The binder covers a patch on a MoaD/ThiS family protein from Ignisphaera, made up of strands, the loops around them, a bit of helix and a stretch near the C-terminus. The surface mixes aromatic and aliphatic side chains with a few charges. All structures and binding effects described here are predictions, and none were measured.

Target sequence: MQLKDMGKSLRININIYMDLAKKLGWKNIELVIDKEKTTFNEILSTVKDLKDAIINQLDDYIILINGLNIKLLKGLETEILGDTTIDIFPPAAGGINKH

Starting nanobody: QVKLEESGGGLVQAGRSLRLSCAASEHLSSFALMGWFRQAPGKERESVAVILISDGITSYADSVKGRFTISRDNAKKTLYLQMNSLKPEDTAVYYCAAKGPRSPYFDSWGQGTQVTVSS

Modelled complex:
Amino acid sequence: MQLKDMGKSLRININIYMDLAKKLGWKNIELVIDKEKTTFNEILSTVKDLKDAIINQLDDYIILINGLNIKLLKGLETEILGDTTIDIFPPAAGGINKH
Amino acid sequence: QVKLEESGGGLVQAGRSLRLSCAASEHLSSFALMGWFRQAPGKERESVAVILISDGITSYADSVKGRFTISRDNAKKTLYLQMNSLKPEDTAVYYCAAKGPRSPYFDSWGQGTQVTVSS
Repeated sequence: MQLKDMGKSLRININIYMDLAKKLGWKNIELVIDKEKTTFNEILSTVKDLKDAIINQLDDYIILINGLNIKLLKGLETEILGDTTIDIFPPAAGGINKH
Repeated sequence: QVKLEESGGGLVQAGRSLRLSCAASEHLSSFALMGWFRQAPGKERESVAVILISDGITSYADSVKGRFTISRDNAKKTLYLQMNSLKPEDTAVYYCAAKGPRSPYFDSWGQGTQVTVSS
């Protein structure tokens, strides 16, 4: 059992808000990932309750990676290369699709 | 050092309206997010409404959707919360907060303004 990534770890802060936080019972978590890079998809997979809550309606959530909406990036495949803050807000409009 | 100052709180009868204001010491464009949070006695602080400064997209707690509206006036460096159809459950200290794009959390907070809704 050897950690292959002996160099750099990634420190990821995930903040969730409003009824998402109420539903999951937490407001923020910090992950330390023993890799030099990862993706938003991989991060989401390590936080199972969060993934289960949002994955089937992902496009309805507002998701910011270091302040940038993931829709301006590569969505789930957005690369995470340094310490990162992720902010997740519930659907922007009263529960209806806006697309 | 960013300063945020709330005003507009007070005692109000249920069913009435209030508008909260939050004056910022710098241009709002320096933030990624601004929002309103509230804390009732004995409860944890909760997010109520946020606005993405770059594009004006908003998000609301379910308990306030349809009743509260977050807005801003960039020229006045001011964030607003219009609170209609107030309920006793809305009684709390309301805080204005702001977050830079690289900050791990909301790190600029006002001192809060009390809103008390009587039945």

Numbering runs sequentially along each chain, without an antibody scheme. Each trial mutates the parent, meaning the best design so far.

## Trial 1: L33W

L33W in CDR1 is far superior to the starting design by the score. Leu33 lies against the target's Leu64, Asp87 and Phe89, and tryptophan keeps all three while also reaching Tyr17. The broad indole probably covers this largely hydrophobic patch better, outweighing a few contacts lost elsewhere. This becomes the parent.

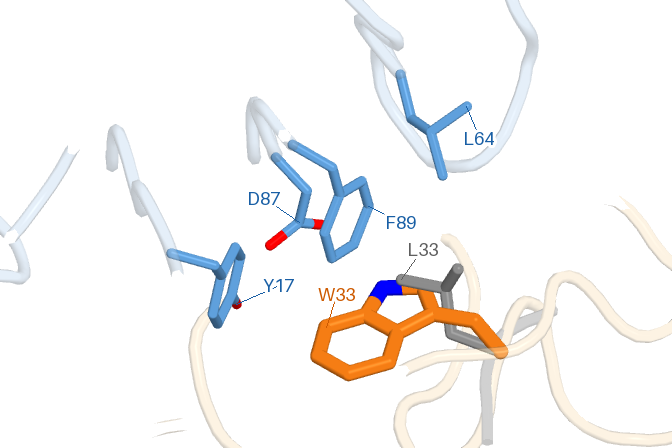
L33W, with the old side chain in gray, the new one in orange, and target Tyr17, Leu64, Asp87 and Phe89 in blue. Dashes in these pictures mark polar contacts in a single prediction; some don't hold up in repeat predictions, and the text doesn't count them.

## Trial 2: K99R and P101Y

Together, K99R and P101Y in CDR3 are superior by the score. In the parent, Lys99 only grazes target Tyr17, whereas arginine forms a salt bridge with target Asp87. Pro101 brushes the target's Asn66 and Gly67, while tyrosine rests on Gly67 and Leu68. Either could help, and both are carried forward.

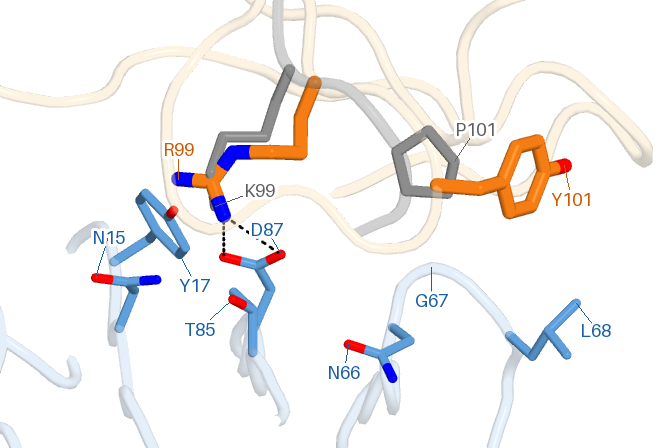
K99R and P101Y near target Tyr17, Gly67, Leu68 and Asp87.

## Trial 3: Y101R

Y101R scores about level with the parent. The packing on target Gly67 and Leu68 disappears, and arginine finds no lasting partner. The tyrosine's contacts therefore seem dispensable, although gains elsewhere may compensate, including a hydrogen bond from binder Arg99 to target Tyr17. Tyr101 stays.

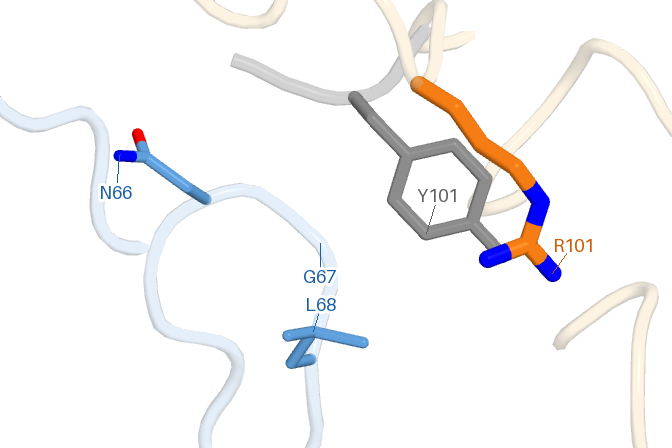
Y101R beside target Asn66, Gly67 and Leu68.

## Trial 4: R99I

With R99I, the design is far inferior by the score. Isoleucine cannot replace arginine's salt bridge to target Asp87, and the model cannot place the binder reliably. That suggests the charge pair helps hold the complex in position.

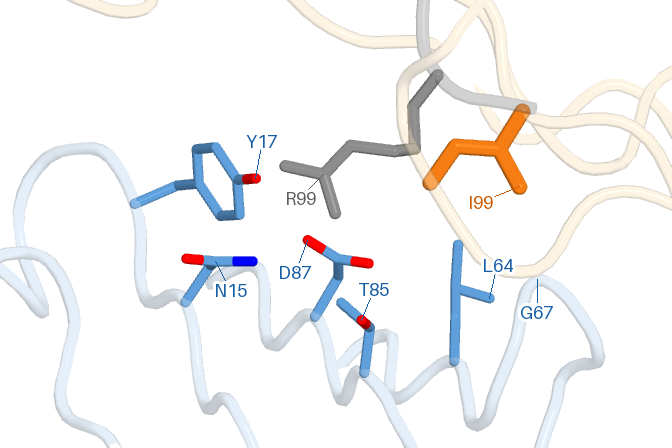
R99I with target Asn15, Tyr17, Thr85 and Asp87.

## Trial 5: W33H

W33H proves far inferior by the score. In this parent, Trp33 donates a hydrogen bond to target Asp87 as well as packing across its patch. Histidine still touches Asp87 and Phe89 but loses that bond, Tyr17 and Leu64. Its smaller, more polar ring apparently cannot span the site.

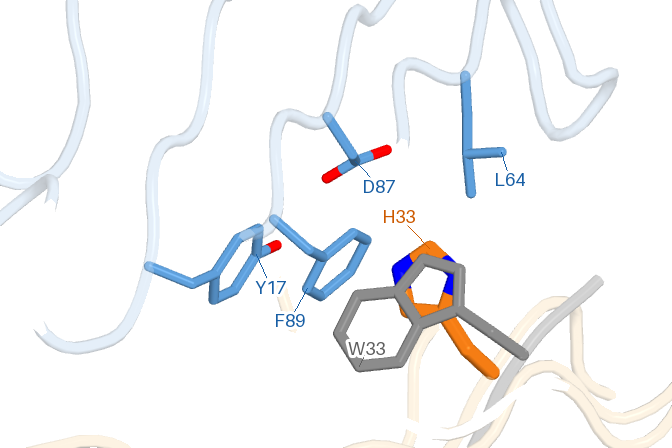
W33H among target Tyr17, Leu64, Asp87 and Phe89.

## Trial 6: W33I

By the score, W33I is far inferior to the parent. Isoleucine retains the target's Leu64 and Phe89 but misses Tyr17 and Asp87, and binder Tyr101 comes away from its loop. Hydrophobicity alone seems insufficient without the indole's reach and NH donor.

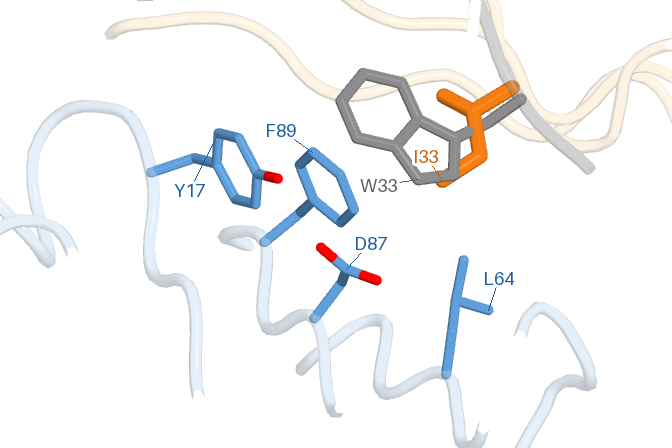
W33I facing target Tyr17, Leu64, Asp87 and Phe89.

## Trial 7: V50M

V50M in CDR2 leaves the score essentially unchanged. Methionine sits against target Met18 and Phe89 just as valine does, with small contact changes elsewhere. The site appears to accept a longer, flexible nonpolar chain without rewarding it, so Val50 remains.

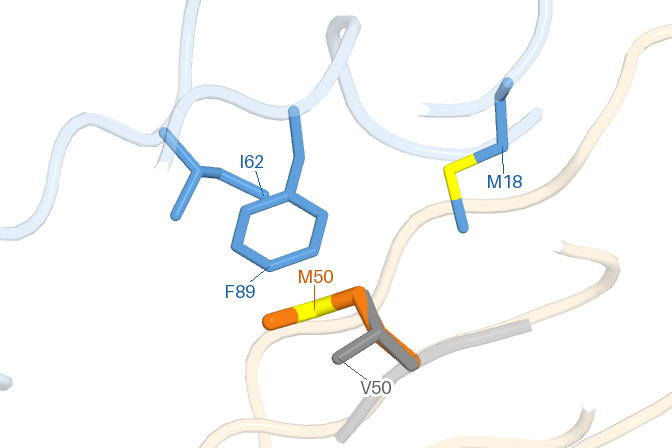
V50M beside target Met18, Ile62 and Phe89.

## Trial 8: R99L

R99L comes out far inferior by the score. Leucine has no charge to offer target Asp87, and again no trustworthy binding pose emerges. Since isoleucine behaves the same way, the missing salt bridge is a likelier cause than side-chain branching.

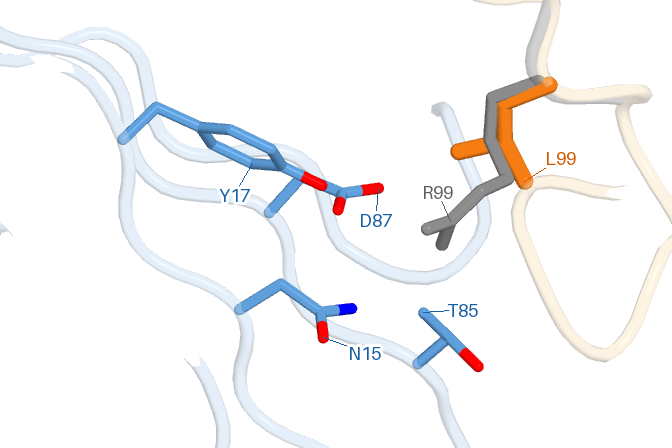
R99L, laid onto the parent's pose, with target Asn15, Tyr17, Thr85 and Asp87.

## Trial 9: A32I and P104T

Combining A32I in CDR1 with P104T in CDR3 gives a design far inferior by the score. Ile32 keeps alanine's contact with target Gly67, while Thr104 trades a glancing touch on target Thr85 for packing on Asn13. Binder Trp33, Leu52 and Tyr101 each lose a contact. Crowding at 32 or a looser loop without proline could be responsible.

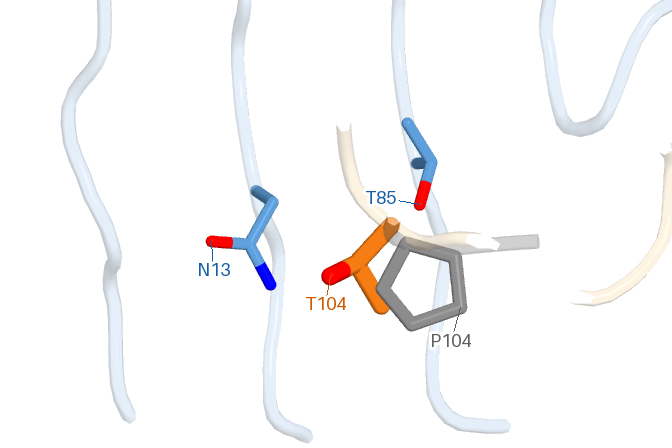
P104T near target Asn13 and Thr85.

## Trial 10: L52D and F106S

L52D in CDR2 plus F106S in CDR3 is far inferior by the score. Leu52 nestles against target Ile62 and Leu64, but aspartate scarcely reaches Leu64. Ser106 gives up phenylalanine's marginal contact with target Tyr17. Placing a charge by a greasy surface is the more obvious cost, though the two mutations are not tested separately.

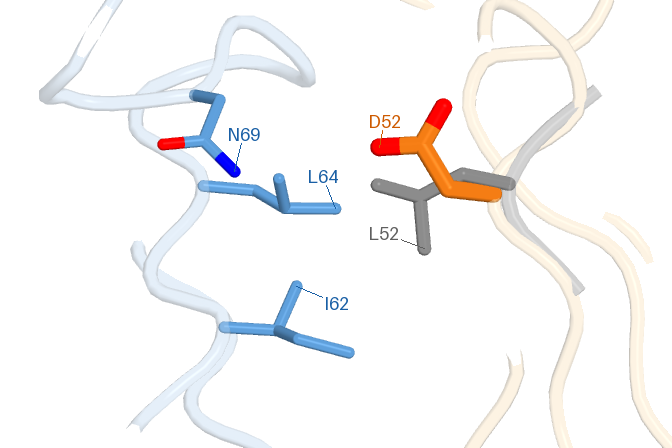
L52D with target Ile62, Leu64 and Asn69.

## Trial 11: V50H

The score puts V50H far below the parent. Histidine touches the same target Met18 and Phe89, but binder Tyr101 leaves target Leu68, and binder Arg102 loses its backbone hydrogen bond to target Asn66. Given that methionine is tolerated, a rigid, polar ring probably suits this nonpolar spot poorly.

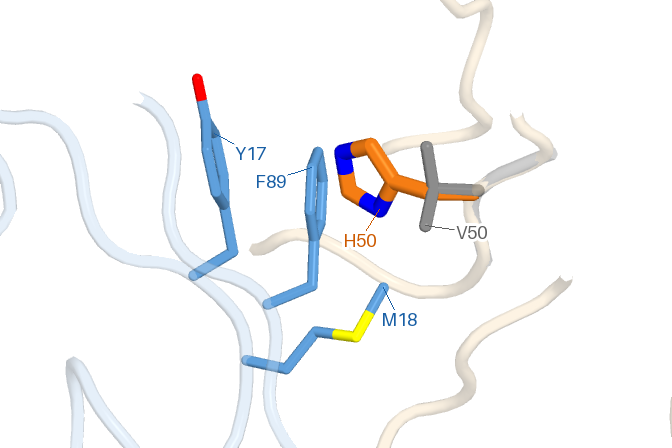
V50H against target Tyr17, Met18 and Phe89.

## Trial 12: R99S and Y101W

The pair R99S and Y101W is far inferior by the score. Neither new side chain holds on to the target, so the salt bridge to Asp87 and the packing on Gly67 and Leu68 vanish. Binder Trp33 also loses its hydrogen bond to Asp87. Earlier single mutations point toward the loss of Arg99, without clearing Trp101.

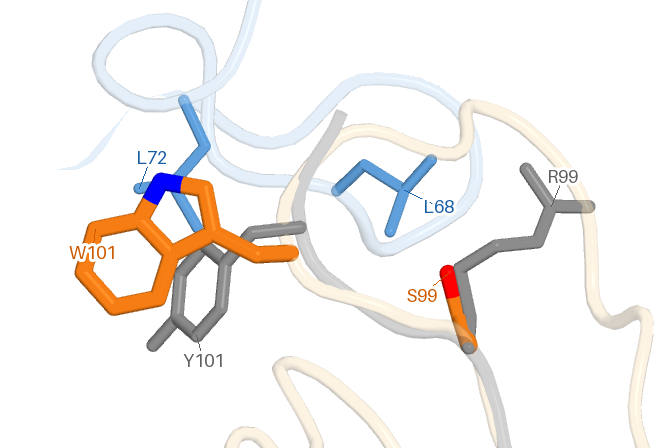
R99S and Y101W near target Leu68 and Leu72, with the parent laid onto the new pose.

## Trial 13: T58M

T58M in CDR2 is inferior by the score. Threonine and methionine both just skim target Ile62 and Ala92, so the contacts do not explain the drop.

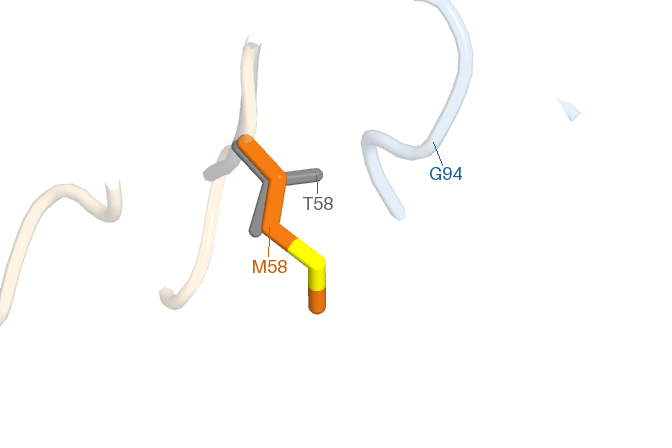
T58M near target Gly94.

## Trial 14: A32L and I57L

Making A32L in CDR1 and I57L in CDR2 leaves the design far inferior by the score. Leu32 still meets target Gly67, but Leu57 has a weaker hold on target Ile62 than isoleucine does. Binder Trp33 no longer packs against target Leu64 or Asp87. As in trial 9, a larger residue at 32 accompanies a disturbed Trp33, which suggests crowding but does not isolate it.

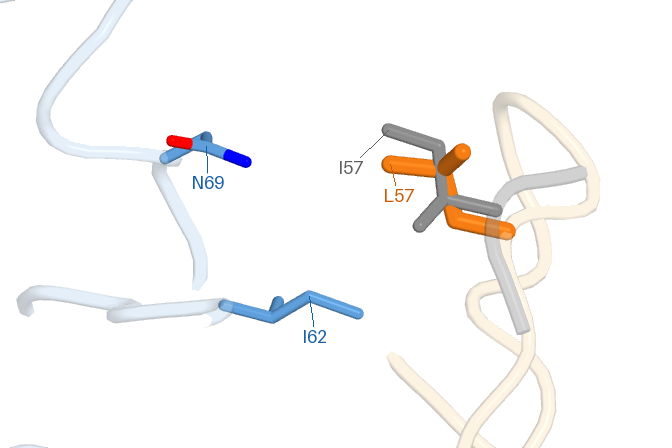
I57L beside target Ile62 and Asn69.

## Trial 15: W33E

For W33E, the result is far inferior by the score. The binder adopts a different pose, with glutamate only brushing target Leu72 and all of tryptophan's contacts gone. A carboxylate is probably unwelcome on a hydrophobic patch next to the target's negative Asp87.

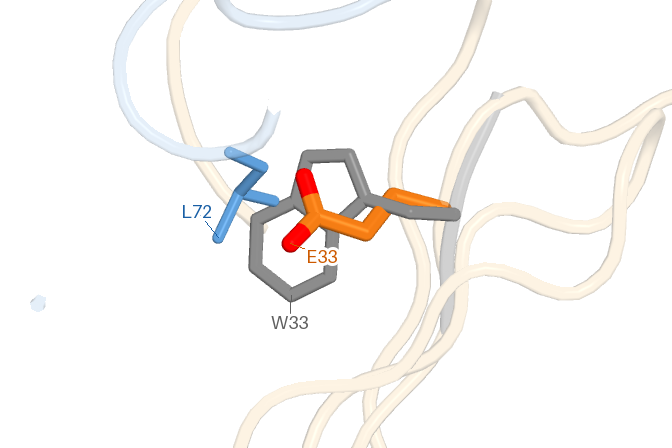
W33E near target Leu72, with the parent laid onto the new pose.

## Trial 16: W33M and S59I

W33M together with S59I in CDR2 ranks far inferior by the score. Of tryptophan's target partners, methionine keeps only Phe89. Ile59 packs against target Met18, Ile62, Phe89 and Pro90, but gives up serine's hydrogen bond to the Pro90 backbone. Losing Trp33 is costly in other trials, so isoleucine's share is unclear.

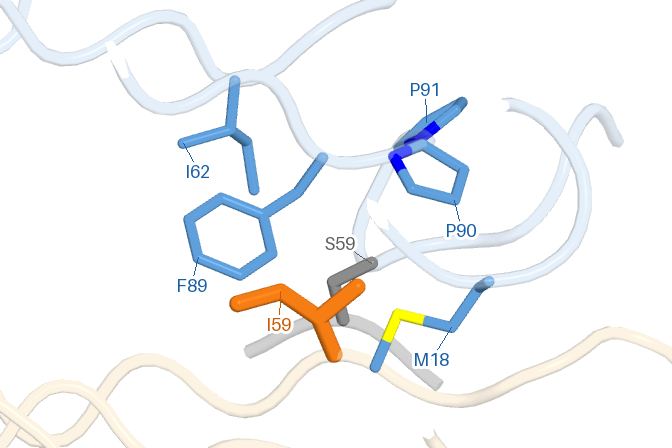
S59I among target Met18, Ile62, Phe89, Pro90 and Pro91.

## Trial 17: F106L

F106L in CDR3 is superior by the score. Phe106 hardly reaches target Tyr17, and leucine makes no steady target contact, yet binder Arg99 gains a hydrogen bond to Tyr17. The smaller residue may let arginine settle better. That bond also appears in trials 3 and 11 without a net gain, so the explanation is tentative. This is the new parent.

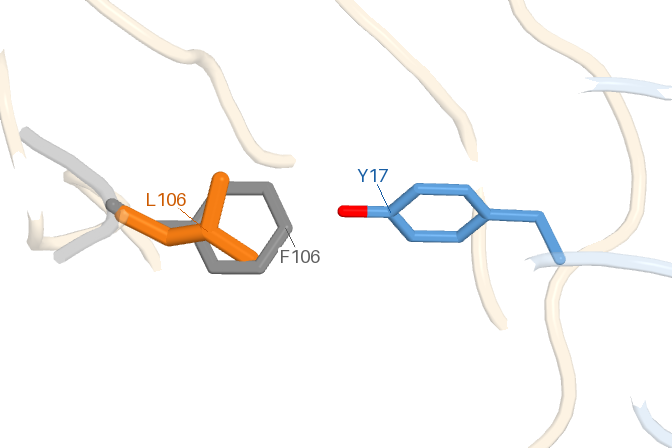
F106L near target Tyr17.

## Trial 18: S59W

On its own, S59W is far inferior by the score. Tryptophan replaces the hydrogen bond to the target's Pro90 backbone with packing on Met18, Ile62, Phe89, Pro90 and Ala92. Meanwhile binder Trp33, Ser47 and Ile57 each lose a contact. The added bulk probably pushes neighbours off the target, so touching more residues brings no benefit here.

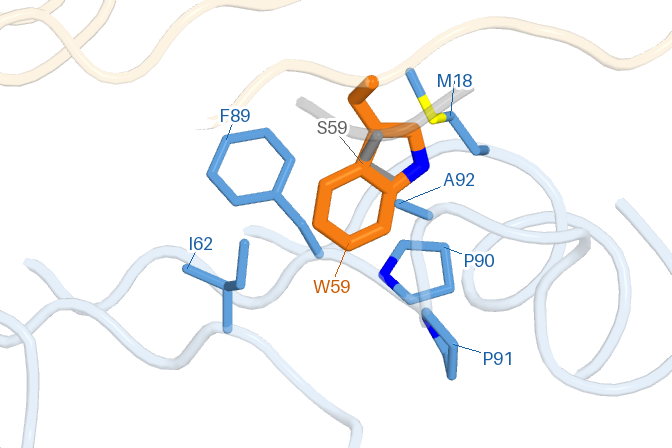
S59W among target Met18, Ile62, Phe89, Pro90 and Ala92.

## Trial 19: R99Y

R99Y turns out inferior by the score, though less severely than the other replacements of Arg99. Tyrosine keeps neither the salt bridge to target Asp87 nor the hydrogen bond to target Tyr17. Binder Trp33 loses its bond to Asp87, and binder Arg102 releases target Asn66, suggesting that Arg99 supports the surrounding contacts. The parent is retained.

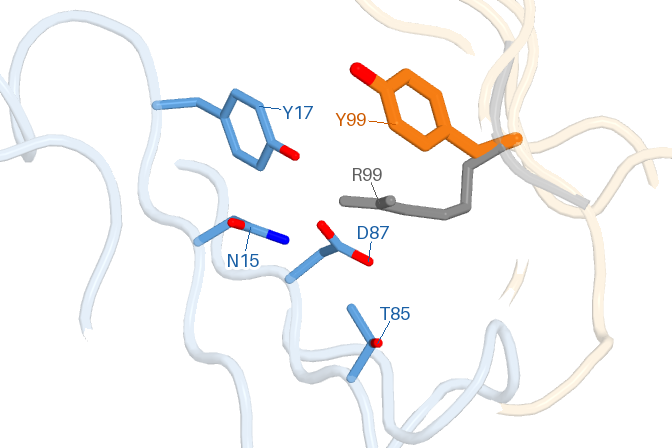
R99Y with target Asn15, Tyr17, Thr85 and Asp87.

## What the target wants

The best design carries L33W, K99R, P101Y and F106L. It is far superior to the start by the score, and its interface is predicted with confidence.

Final nanobody: QVKLEESGGGLVQAGRSLRLSCAASEHLSSFAWMGWFRQAPGKERESVAVILISDGITSYADSVKGRFTISRDNAKKTLYLQMNSLKPEDTAVYYCAARGYRSPYLDSWGQGTQVTVSS

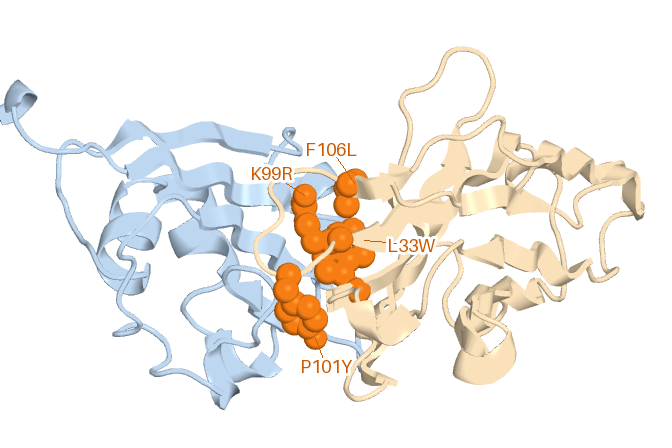
The final complex, with the target in pale blue, the binder in pale orange and the mutated side chains as orange spheres.

The predictions chiefly favor two binder residues that converge on the target's Asp87 and Tyr17. Tryptophan at 33 spans the hydrophobic patch, including Leu64 and Phe89, and hydrogen bonds to Asp87. Arginine at 99 supplies the salt bridge and a hydrogen bond to Tyr17.

Around them, the models favor valine or methionine at binder position 50 and a small hydrogen bond donor at 59. Leucine is preferred to phenylalanine at 106, while 101 accepts tyrosine or arginine. Binder Ala32, Leu52 and Ile57 look worth keeping, though they were changed only in pairs. The untested framework contacts persist too: binder Phe37, Ser47 and Ala61 cover target Tyr17 and Met18, and binder Glu44 and Glu46 pair with target Lys27 and Lys22.

For predicted binding, avoid a smaller or acidic residue at 33, an uncharged one at 99, a polar ring at 50, methionine at 58 and a bulky side chain at 59.